# An antibody Fv against the RNA-binding protein KhpA

The target, KhpA from Myxococcia (possibly one domain of it): MNELVKTIVASIVDAPTEVRTFVVESGSTIVIELTVARDDIGKVIGRQGSMARSLRTILSNAATKLQRRSVLQIIE

The starting Fv: VH: EVQLVQSGAEVKKPGSSVKVSCKASGGYVDYHVTSWVRQAPGQGLEWMGGYFPVIRKANYAQKFQGRVTITADESTSTAYMELSSLRSEDTAVYYCARHRNTRRALRNGFPGAIKYWGQGTLVTVSS VL: DIQMTQSPSSLSASVGDRVTITCRASQSISNYLNWYQQKPGKAPKLLIYDASSLQSGVPSRFSGSGSGTDFTLTISSLQPEDFATYYCQQGSSSTVTFGQGTKLEIK

Structure prediction before any mutation:
């Protein structure tokens, strides 16, 4: 899941080499910590949170196959 | 731009309870620490507590322990704050507030700065 | 609890003045100190986070400094729209504490 997020985010930010993901598991929850360059945070969130919502929908669908809760956290 | 929309103003009698809702546009806020902050007329900001959605746990200021309940509904991206045993000094504007996502918030439970605020909900407690 | 004390409680200043507001924590909070501006009838707005980091969209005349227990918010050239109340807030623990606020009036 984190490689999918990293690939998508790297294609939309200005500094793709600064894109990092880190996976933390807490019980049945998979937490993906996403870090980007400070000036790219707005692109990853999107207008009215639209990009972040799309990323979370993709991850939620993937996590449902594993019967797990997914959480995408965009580190600010 | 993320927007937090709170439920409308309420007028309550002493001894009753109030439940204020806070919904994020587009569902974005449902995975972030959400605090509740109140402000009595002419007074400063007072933190009541916050909800940590990853661990599904609330943390409360000592002053409000036992009277406040903070919850969230992940399916509707809505946070709730309920304050019981209302008194006239509970008359205030109640804000929901979304914190910046930081590693300290996620790993240590130490909330970041508050980046987004709801419009506020006036609760008036009068006999 | 970590107590936050702001100075002064209120001040008046003229357009163009340099204004300094201070905040003292009852114990070290490293650099985990945030500043907010609140205009009458509005929700607060984040100005500075982590002592000195300027929030996006905030004018560069606002700056923050300090670490440990003593922190400063500076407005380098006061503008008419800076009439507001300013709050500091500590974020070094699992609880949140605000200073009592500083009311800035423009002469």
């Amino acid at each position: 899941m984190n490689e999918l997020v990293k690939t998508i985010v790297a294609s939309i930010v200005d500094a793709p080499t600064e894109v990092r993901t880190f996976v933390v598991e807490s019980g049945s929850t998979i937490v993906i910590e996403l870090t980007v360059a400070r000036d790219d945070i707005g692109k990853v969130i999107g207008r009215q949170g639209s990009m972040a919502r799309s990323l979370r929908t993709i991850l939620s669908n993937a996590a449902t196959k594993l019967q797990r809760r997914s959480v995408l956290q965009i580190i600010e | 731009e993320v927007q937090l929309v709170q439920s409308g103003a309420e007028v309550k009698k002493p001894g009753s309870s109030v439940k204020v809702s806070c919904k994020a546009s587009g569902g974005y806020v449902d995975y972030h620490v959400t605090s509740w902050v109140r402000q009595a007329p002419g007074q400063g900001l007072e933190w009541m507590g916050g909800y940590f959605p990853v661990i599904r746990k609330a943390n409360y200021a000592q002053k409000f322990q036992g009277r406040v309940t903070i919850t969230a509904d992940e399916s509707t991206s809505t946070a709730y704050m309920e304050l019981s045993s209302l008194r006239s000094e509970d008359t205030a504007v109640y804000y929901c507030a979304r914190h910046r996502n930081t590693r300290r918030a996620l790993r240590n439970g130490f909330p970041g700065a508050i980046k987004y605020w709801g419009q506020g909900t006036l609760v008036t407690v009068s006999s | 609890d970590i107590q936050m004390t702001q100075s002064p409680s209120s001040l008046s200043a003229s357009v163009g003045d340099r204004v300094t507001i201070t905040c003292r924590a009852s114990q070290s909070i490293s650099n985990y100190l945030n500043w907010y501006q609140q205009k009458p009838g509005k929700a607060p707005k984040l100005l500075i986070y982590d002592a000195s980091s300027l929030q996006s969209g905030v004018p560069s005349r606002f700056s923050g400094s300090g670490s440990g227990t003593d922190f400063t918010l500076t407005i380098s050239s006061l503008q008419p729209e800076d009439f507001a109340t300013y709050y500091c807030q500590q974020g070094s623990s699992s609880t949140v504490t605000f200073g009592q606020g500083t009311k800035l009036e423009i002469k």

HC and LC denote the binder's heavy and light chains, numbered sequentially rather than by an antibody scheme. All structures here are modelled, so every effect on binding is a prediction, not a measurement.

The site spans a helical face and a set of strands. HC Tyr28 lies against target Ile45, Ala52 and Arg56 on the helical side, CDR-H2 meets target Arg69, and CDR-H3 reaches target Glu33 and the stretch from Gln73 to Glu76. Each variant is compared with the parent, the best design so far.

## CDR-H1 and the target's last residues

Here's my read on HC H32I+R100E: probably a loss in predicted affinity. In the parent, HC His32 grazes target Glu76, while HC Arg100 packs against it and hydrogen-bonds to its backbone. Placing a carboxylate beside that acidic residue plausibly causes repulsion, but the variant has no reliable pose to confirm this.

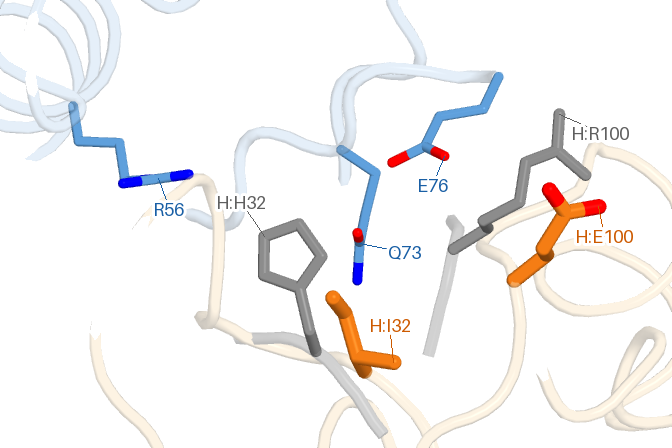
HC R100E and H32I near target Gln73 and Glu76, with old side chains gray, new ones orange and target residues blue. Throughout, dashed lines are the polar contacts of just the one model drawn; some don't hold up in repeat predictions, and the text doesn't count them.

Our model estimates that HC Y31P+P53D+N101S diminishes binding. HC Tyr31 rests on target Arg56 and Val71 and makes a backbone hydrogen bond to Gln73. The HC Pro53 backbone bonds to target Arg69, and HC Asn101 bonds to target Gln73 and Glu76. Proline removes both an aromatic ring and a backbone NH, but with three contacts altered and no dependable pose, the blame cannot be assigned.

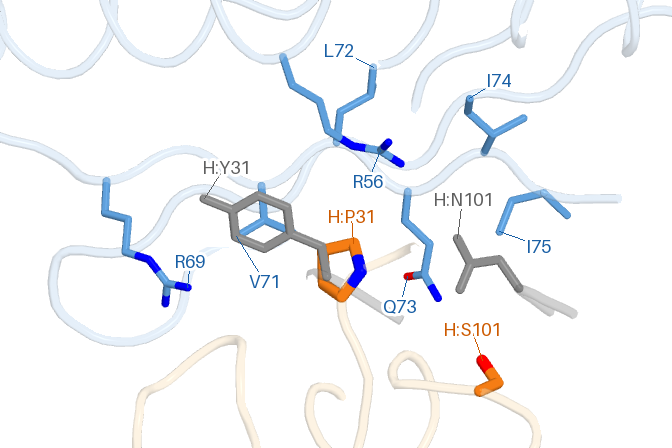
HC Y31P and N101S with target Arg56, Val71 and Gln73.

## The edge of CDR-H1

According to the prediction, HC G26L makes the binder no better or worse at holding the target. HC Gly26 only brushes target Arg53, and leucine finds no lasting contact, so its hydrophobic surface apparently goes unused.

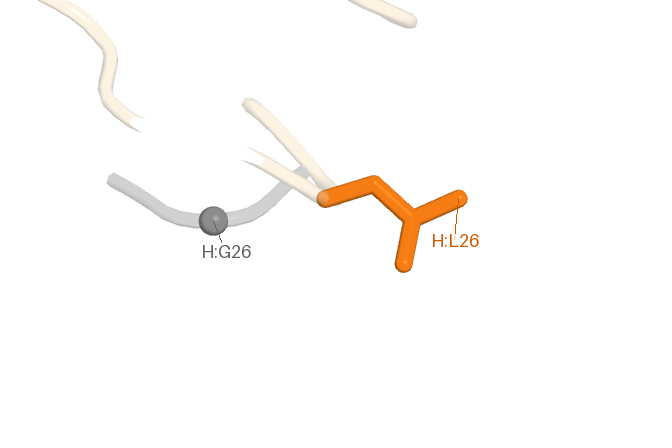
HC G26L, with the old binder overlaid on the new pose and no target residue near enough to draw.

In a word, the prediction for HC G26N is neutral. Asparagine lightly touches target Gln48 and Arg53, while HC Tyr28 and Tyr31 lose their packing on target Arg56. The starting design remains the parent.

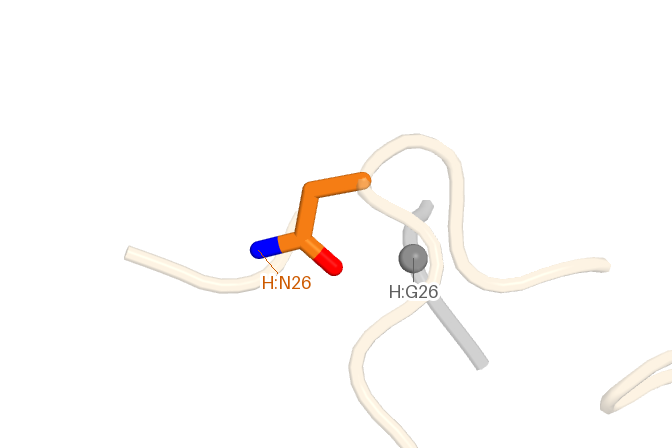
HC G26N, with the old binder overlaid on the new pose and no target residue within drawing range.

## CDR-H3 and the target strands

My read on HC Y31I+R100F is a probable drop in predicted affinity. Isoleucine lacks the flat ring that HC Tyr31 lays on target Arg56 and Val71. Phenylalanine lacks the charge and hydrogen-bond donors that HC Arg100 offers target Glu76. Either could matter, and the variant's pose is uncertain.

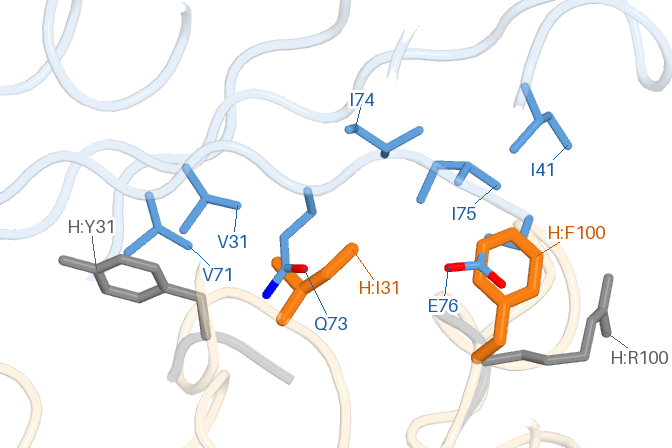
HC Y31I and R100F, overlaid on the earlier pose, with target Val71, Gln73 and Glu76.

The model estimates that HC N101Y+R103V weakens binding. HC Arg103 forms a salt bridge with target Glu33, hydrogen-bonds to Thr35 and packs on Ile75. Valine can make neither polar interaction, and tyrosine replaces the amide with which HC Asn101 can bond to target Gln73. No trustworthy pose emerges.

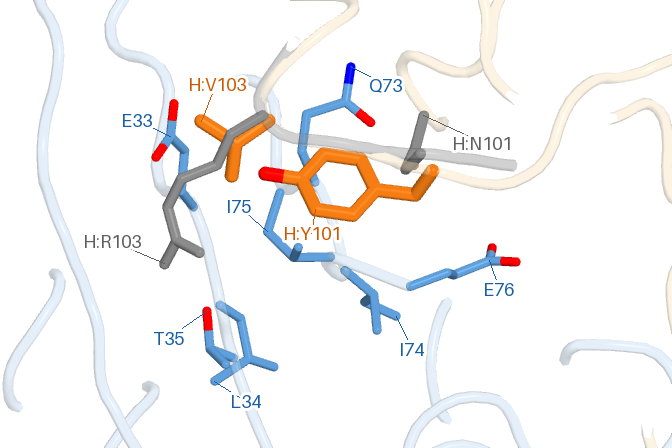
HC N101Y and R103V, overlaid on the earlier pose, with target Glu33, Thr35, Gln73 and Ile75.

The prediction has HC G26D+R100S+R107E holding the target less well. HC Arg107 packs on target Phe22 and pairs with Glu33, so glutamate reverses a complementary charge. Serine gives up the reach of HC Arg100 toward target Glu76, and aspartate adds another negative charge at the loop's edge. Electrostatics is a reasonable suspect, though the pose is again unresolved.

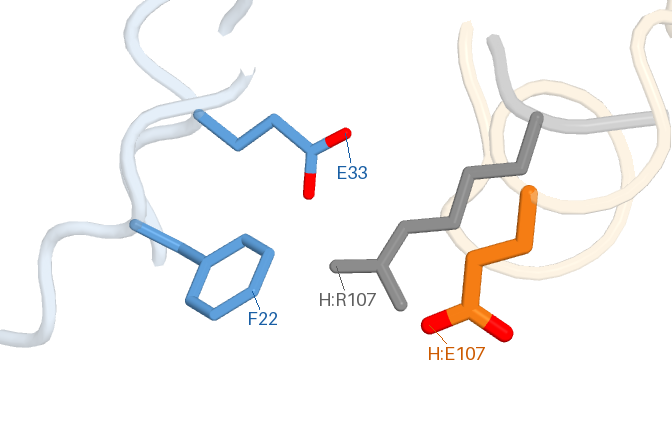
HC R107E with target Phe22 and Glu33.

If I had to sum up the prediction for HC I55T+L106I in a word, it would be better. HC position 55 makes no stable contact either way, and HC Ile106 packs on target Glu33 and Gln73 as leucine does. The visible change is in CDR-H1. HC Tyr28 gives up packing on target Ala52 and Arg56 but hydrogen-bonds to Glu76, and the HC Gly27 and Tyr28 backbones bond to target Arg56. The benefit may therefore be indirect. This variant becomes the parent.

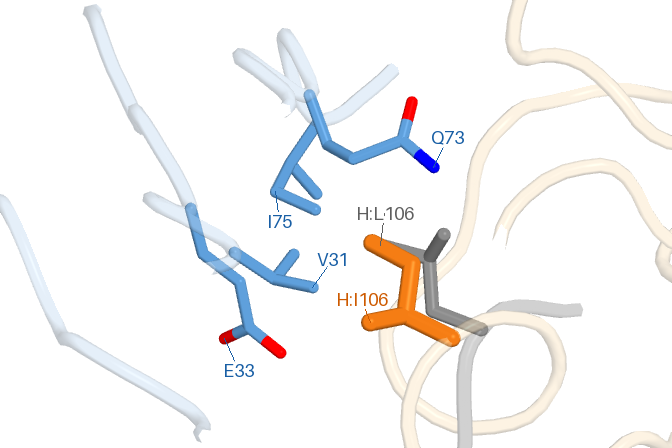
HC L106I with target Val31, Glu33, Gln73 and Ile75.

## The target loops facing CDR-H1 and CDR-H2

Here's my read on HC G26N in this parent: probably a gain in predicted affinity. Glycine's backbone bond to target Arg53 gives way to asparagine packing on target Gln48 and Gly49, although HC Asn101 loses its packing on target Gln73. The same substitution was neutral earlier, which suggests that CDR-H1 now sits where a small polar side chain can reach this loop. HC Asn26 is carried forward.

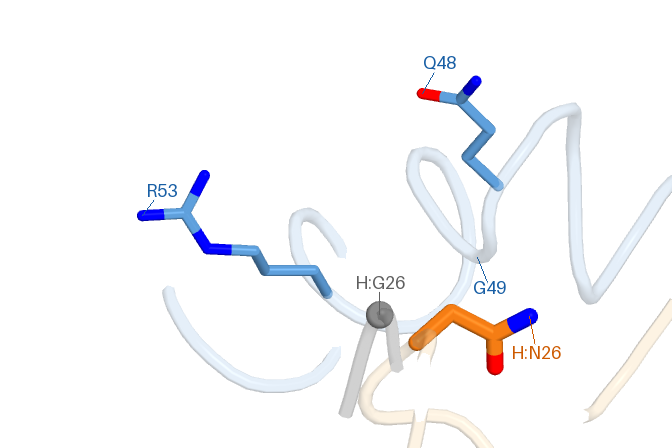
HC G26N with target Gln48, Gly49 and Arg53.

Our model estimates that HC R56K+N101M greatly diminishes binding. HC Lys56 keeps a positive charge near target Arg69 but loses arginine's packing against it. HC Met101 packs along target Gln73, Ile74 and Ile75 and retains the backbone bond to Glu76, but gives up asparagine's hydrogen bonds to Gln73 and Ile74. Either loss could contribute.

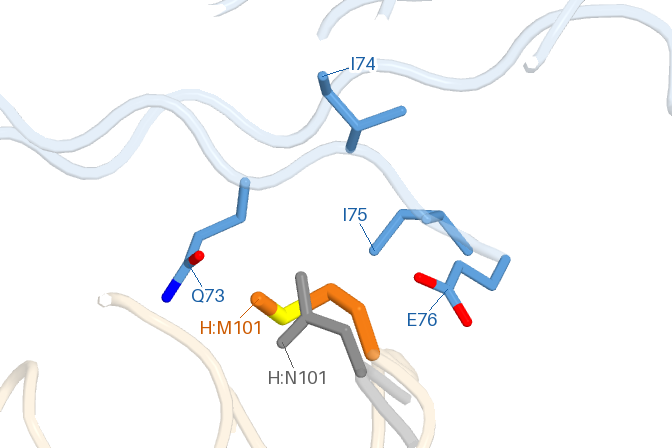
HC N101M with target Gln73, Ile74, Ile75 and Glu76.

According to the prediction, HC Y28P+V54N makes the binder far worse at holding the target. HC Tyr28 spans target Ile45, Ile74 and Glu76 and hydrogen-bonds to Arg56 and Glu76, a role proline is poorly equipped to fill. HC Val54 packs on target Val31 and bonds through its backbone to Arg69, so asparagine puts a polar group at a hydrophobic contact. Without a credible pose, both explanations remain inferences.

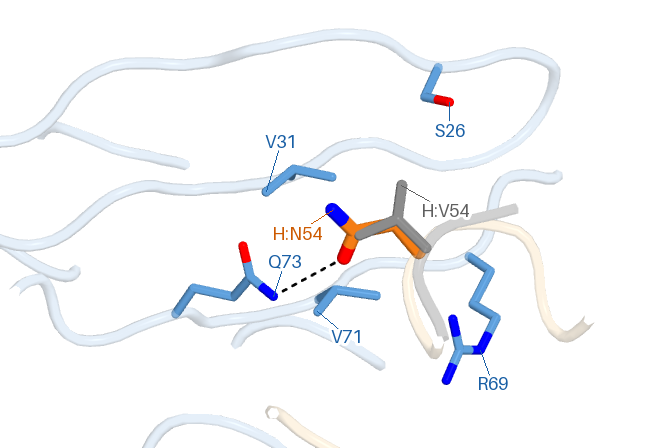
HC V54N with target Val31, Arg69 and Val71.

## Around HC position 101

The one-word prediction for HC V33H+N101F is better. HC position 33 has no persistent contact before or after. HC Phe101 trades asparagine's hydrogen bonds for packing on target Val31, Gln73 and Ile75, so those bonds appear dispensable. The pose also shifts: HC Tyr28 regains target Ala52, HC Asn26 leaves target Gln48, and the backbone bonding to target Arg56 passes from HC Gly27 and Tyr28 to Val29. Both substitutions enter the parent.

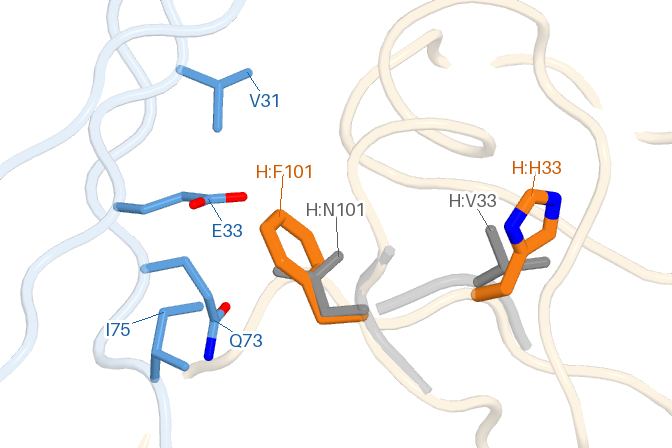
HC N101F and V33H, with the old binder overlaid on the new pose, near target Val31, Gln73 and Ile75.

I read HC F101A+A105L+F110H as a probable gain in predicted affinity. HC Ala101 keeps only the packing on target Ile75 but restores the backbone bond to Glu76. HC positions 105 and 110 make no steady contact with either side chain. The pose shifts again, returning HC Asn26 to target Gln48 and the HC Gly27 and Tyr28 backbones to target Arg56. A small residue may let the backbones meet, though alanine's effect is not isolated. All three are kept.

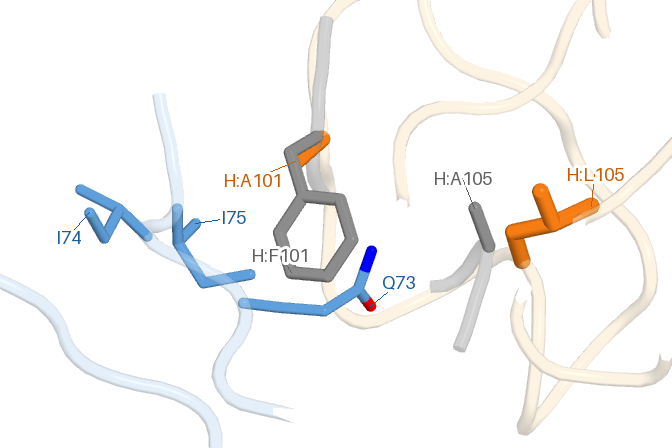
HC F101A and A105L, with the old binder overlaid on the new pose, near target Gln73, Ile74 and Ile75.

The model estimates that HC N26G+A101N+P111Y sharply reduces binding. HC Gly26 only skims the loop around target Gln48. HC Asn101 bonds to target Gln73 and Ile74 but loses the backbone bond to Glu76, and HC Tyr28 and Arg100 lose their hydrogen bonds to that residue too. HC position 111 stays out of steady contact. The weakened hold on target Glu76 may explain the decline.

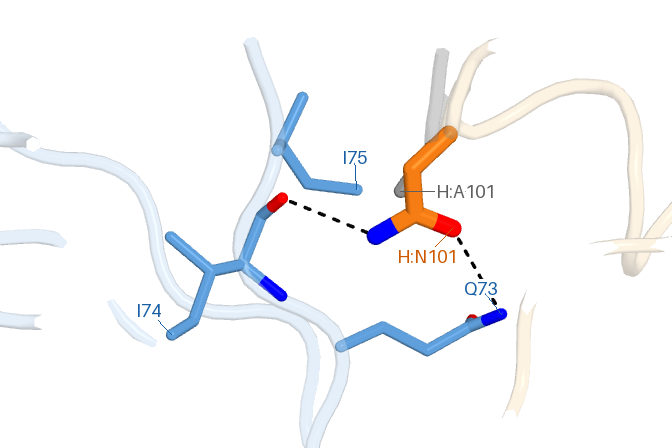
HC A101N with target Gln73, Ile74 and Ile75.

By the prediction, HC N26G+R56G+A101R leaves the binder much worse at holding the target. The glycines remove side chains that pack on target Gln48 and Arg69, and arginine brings bulk and charge to where HC Ala101 meets target Ile75. No reliable pose is available to separate these effects.

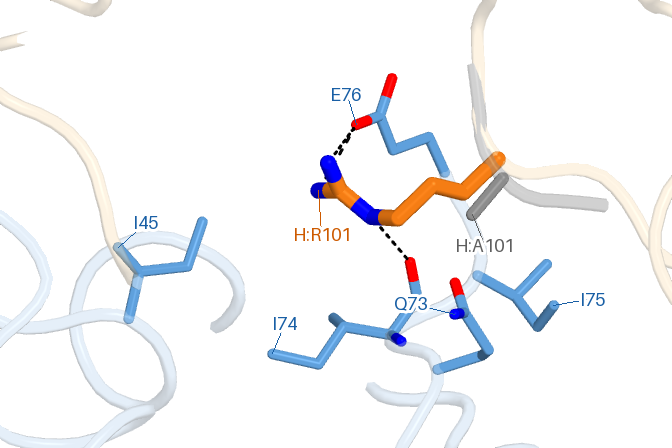
HC A101R with target Gln73, Ile75 and Glu76.

## The interface as a whole

The best design carries HC G26N+V33H+I55T+N101A+A105L+L106I+F110H and is predicted to bind far better than the start, with a confidently modelled interface.

Its sequence: VH: EVQLVQSGAEVKKPGSSVKVSCKASNGYVDYHHTSWVRQAPGQGLEWMGGYFPVTRKANYAQKFQGRVTITADESTSTAYMELSSLRSEDTAVYYCARHRATRRLIRNGHPGAIKYWGQGTLVTVSS VL: DIQMTQSPSSLSASVGDRVTITCRASQSISNYLNWYQQKPGKAPKLLIYDASSLQSGVPSRFSGSGSGTDFTLTISSLQPEDFATYYCQQGSSSTVTFGQGTKLEIK

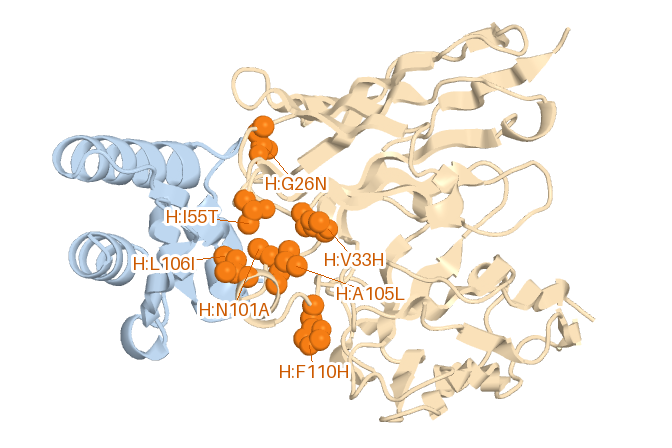
The final complex, with the target pale blue, the binder pale orange and side chains that differ from the start as orange spheres.

The predictions favor a binder that surrounds target Glu76, using HC Tyr28, Arg100, Lys115, Tyr116 and the backbone of Ala101. They also favor positive charge facing target Glu33, supplied by HC Arg103 and Arg107. Aromatic HC Tyr28 and Tyr31 cover target Ile45, Ile74, Arg56 and Val71, while hydrophobic HC Ile106 rests on target Val24 and Val31. Target Arg69 is held by the CDR-H2 backbone, a salt bridge from HC Glu74 and packing from HC Arg56, despite that residue's like charge. The light chain adds only a hydrogen bond from LC Tyr49 to target Arg38.

At HC position 26 the predictions favor asparagine, provided it can reach target Gln48, and this is the only gain traced to a single substitution. At HC 101 they favor alanine, although phenylalanine also appears in an improved variant. They disfavor acidic residues facing target Glu33 or Glu76, proline in place of the CDR-H1 tyrosines, and loss of the arginines at HC 56, 100, 103 and 107. Each of these cautions comes from combined substitutions, so the individual costs remain uncertain.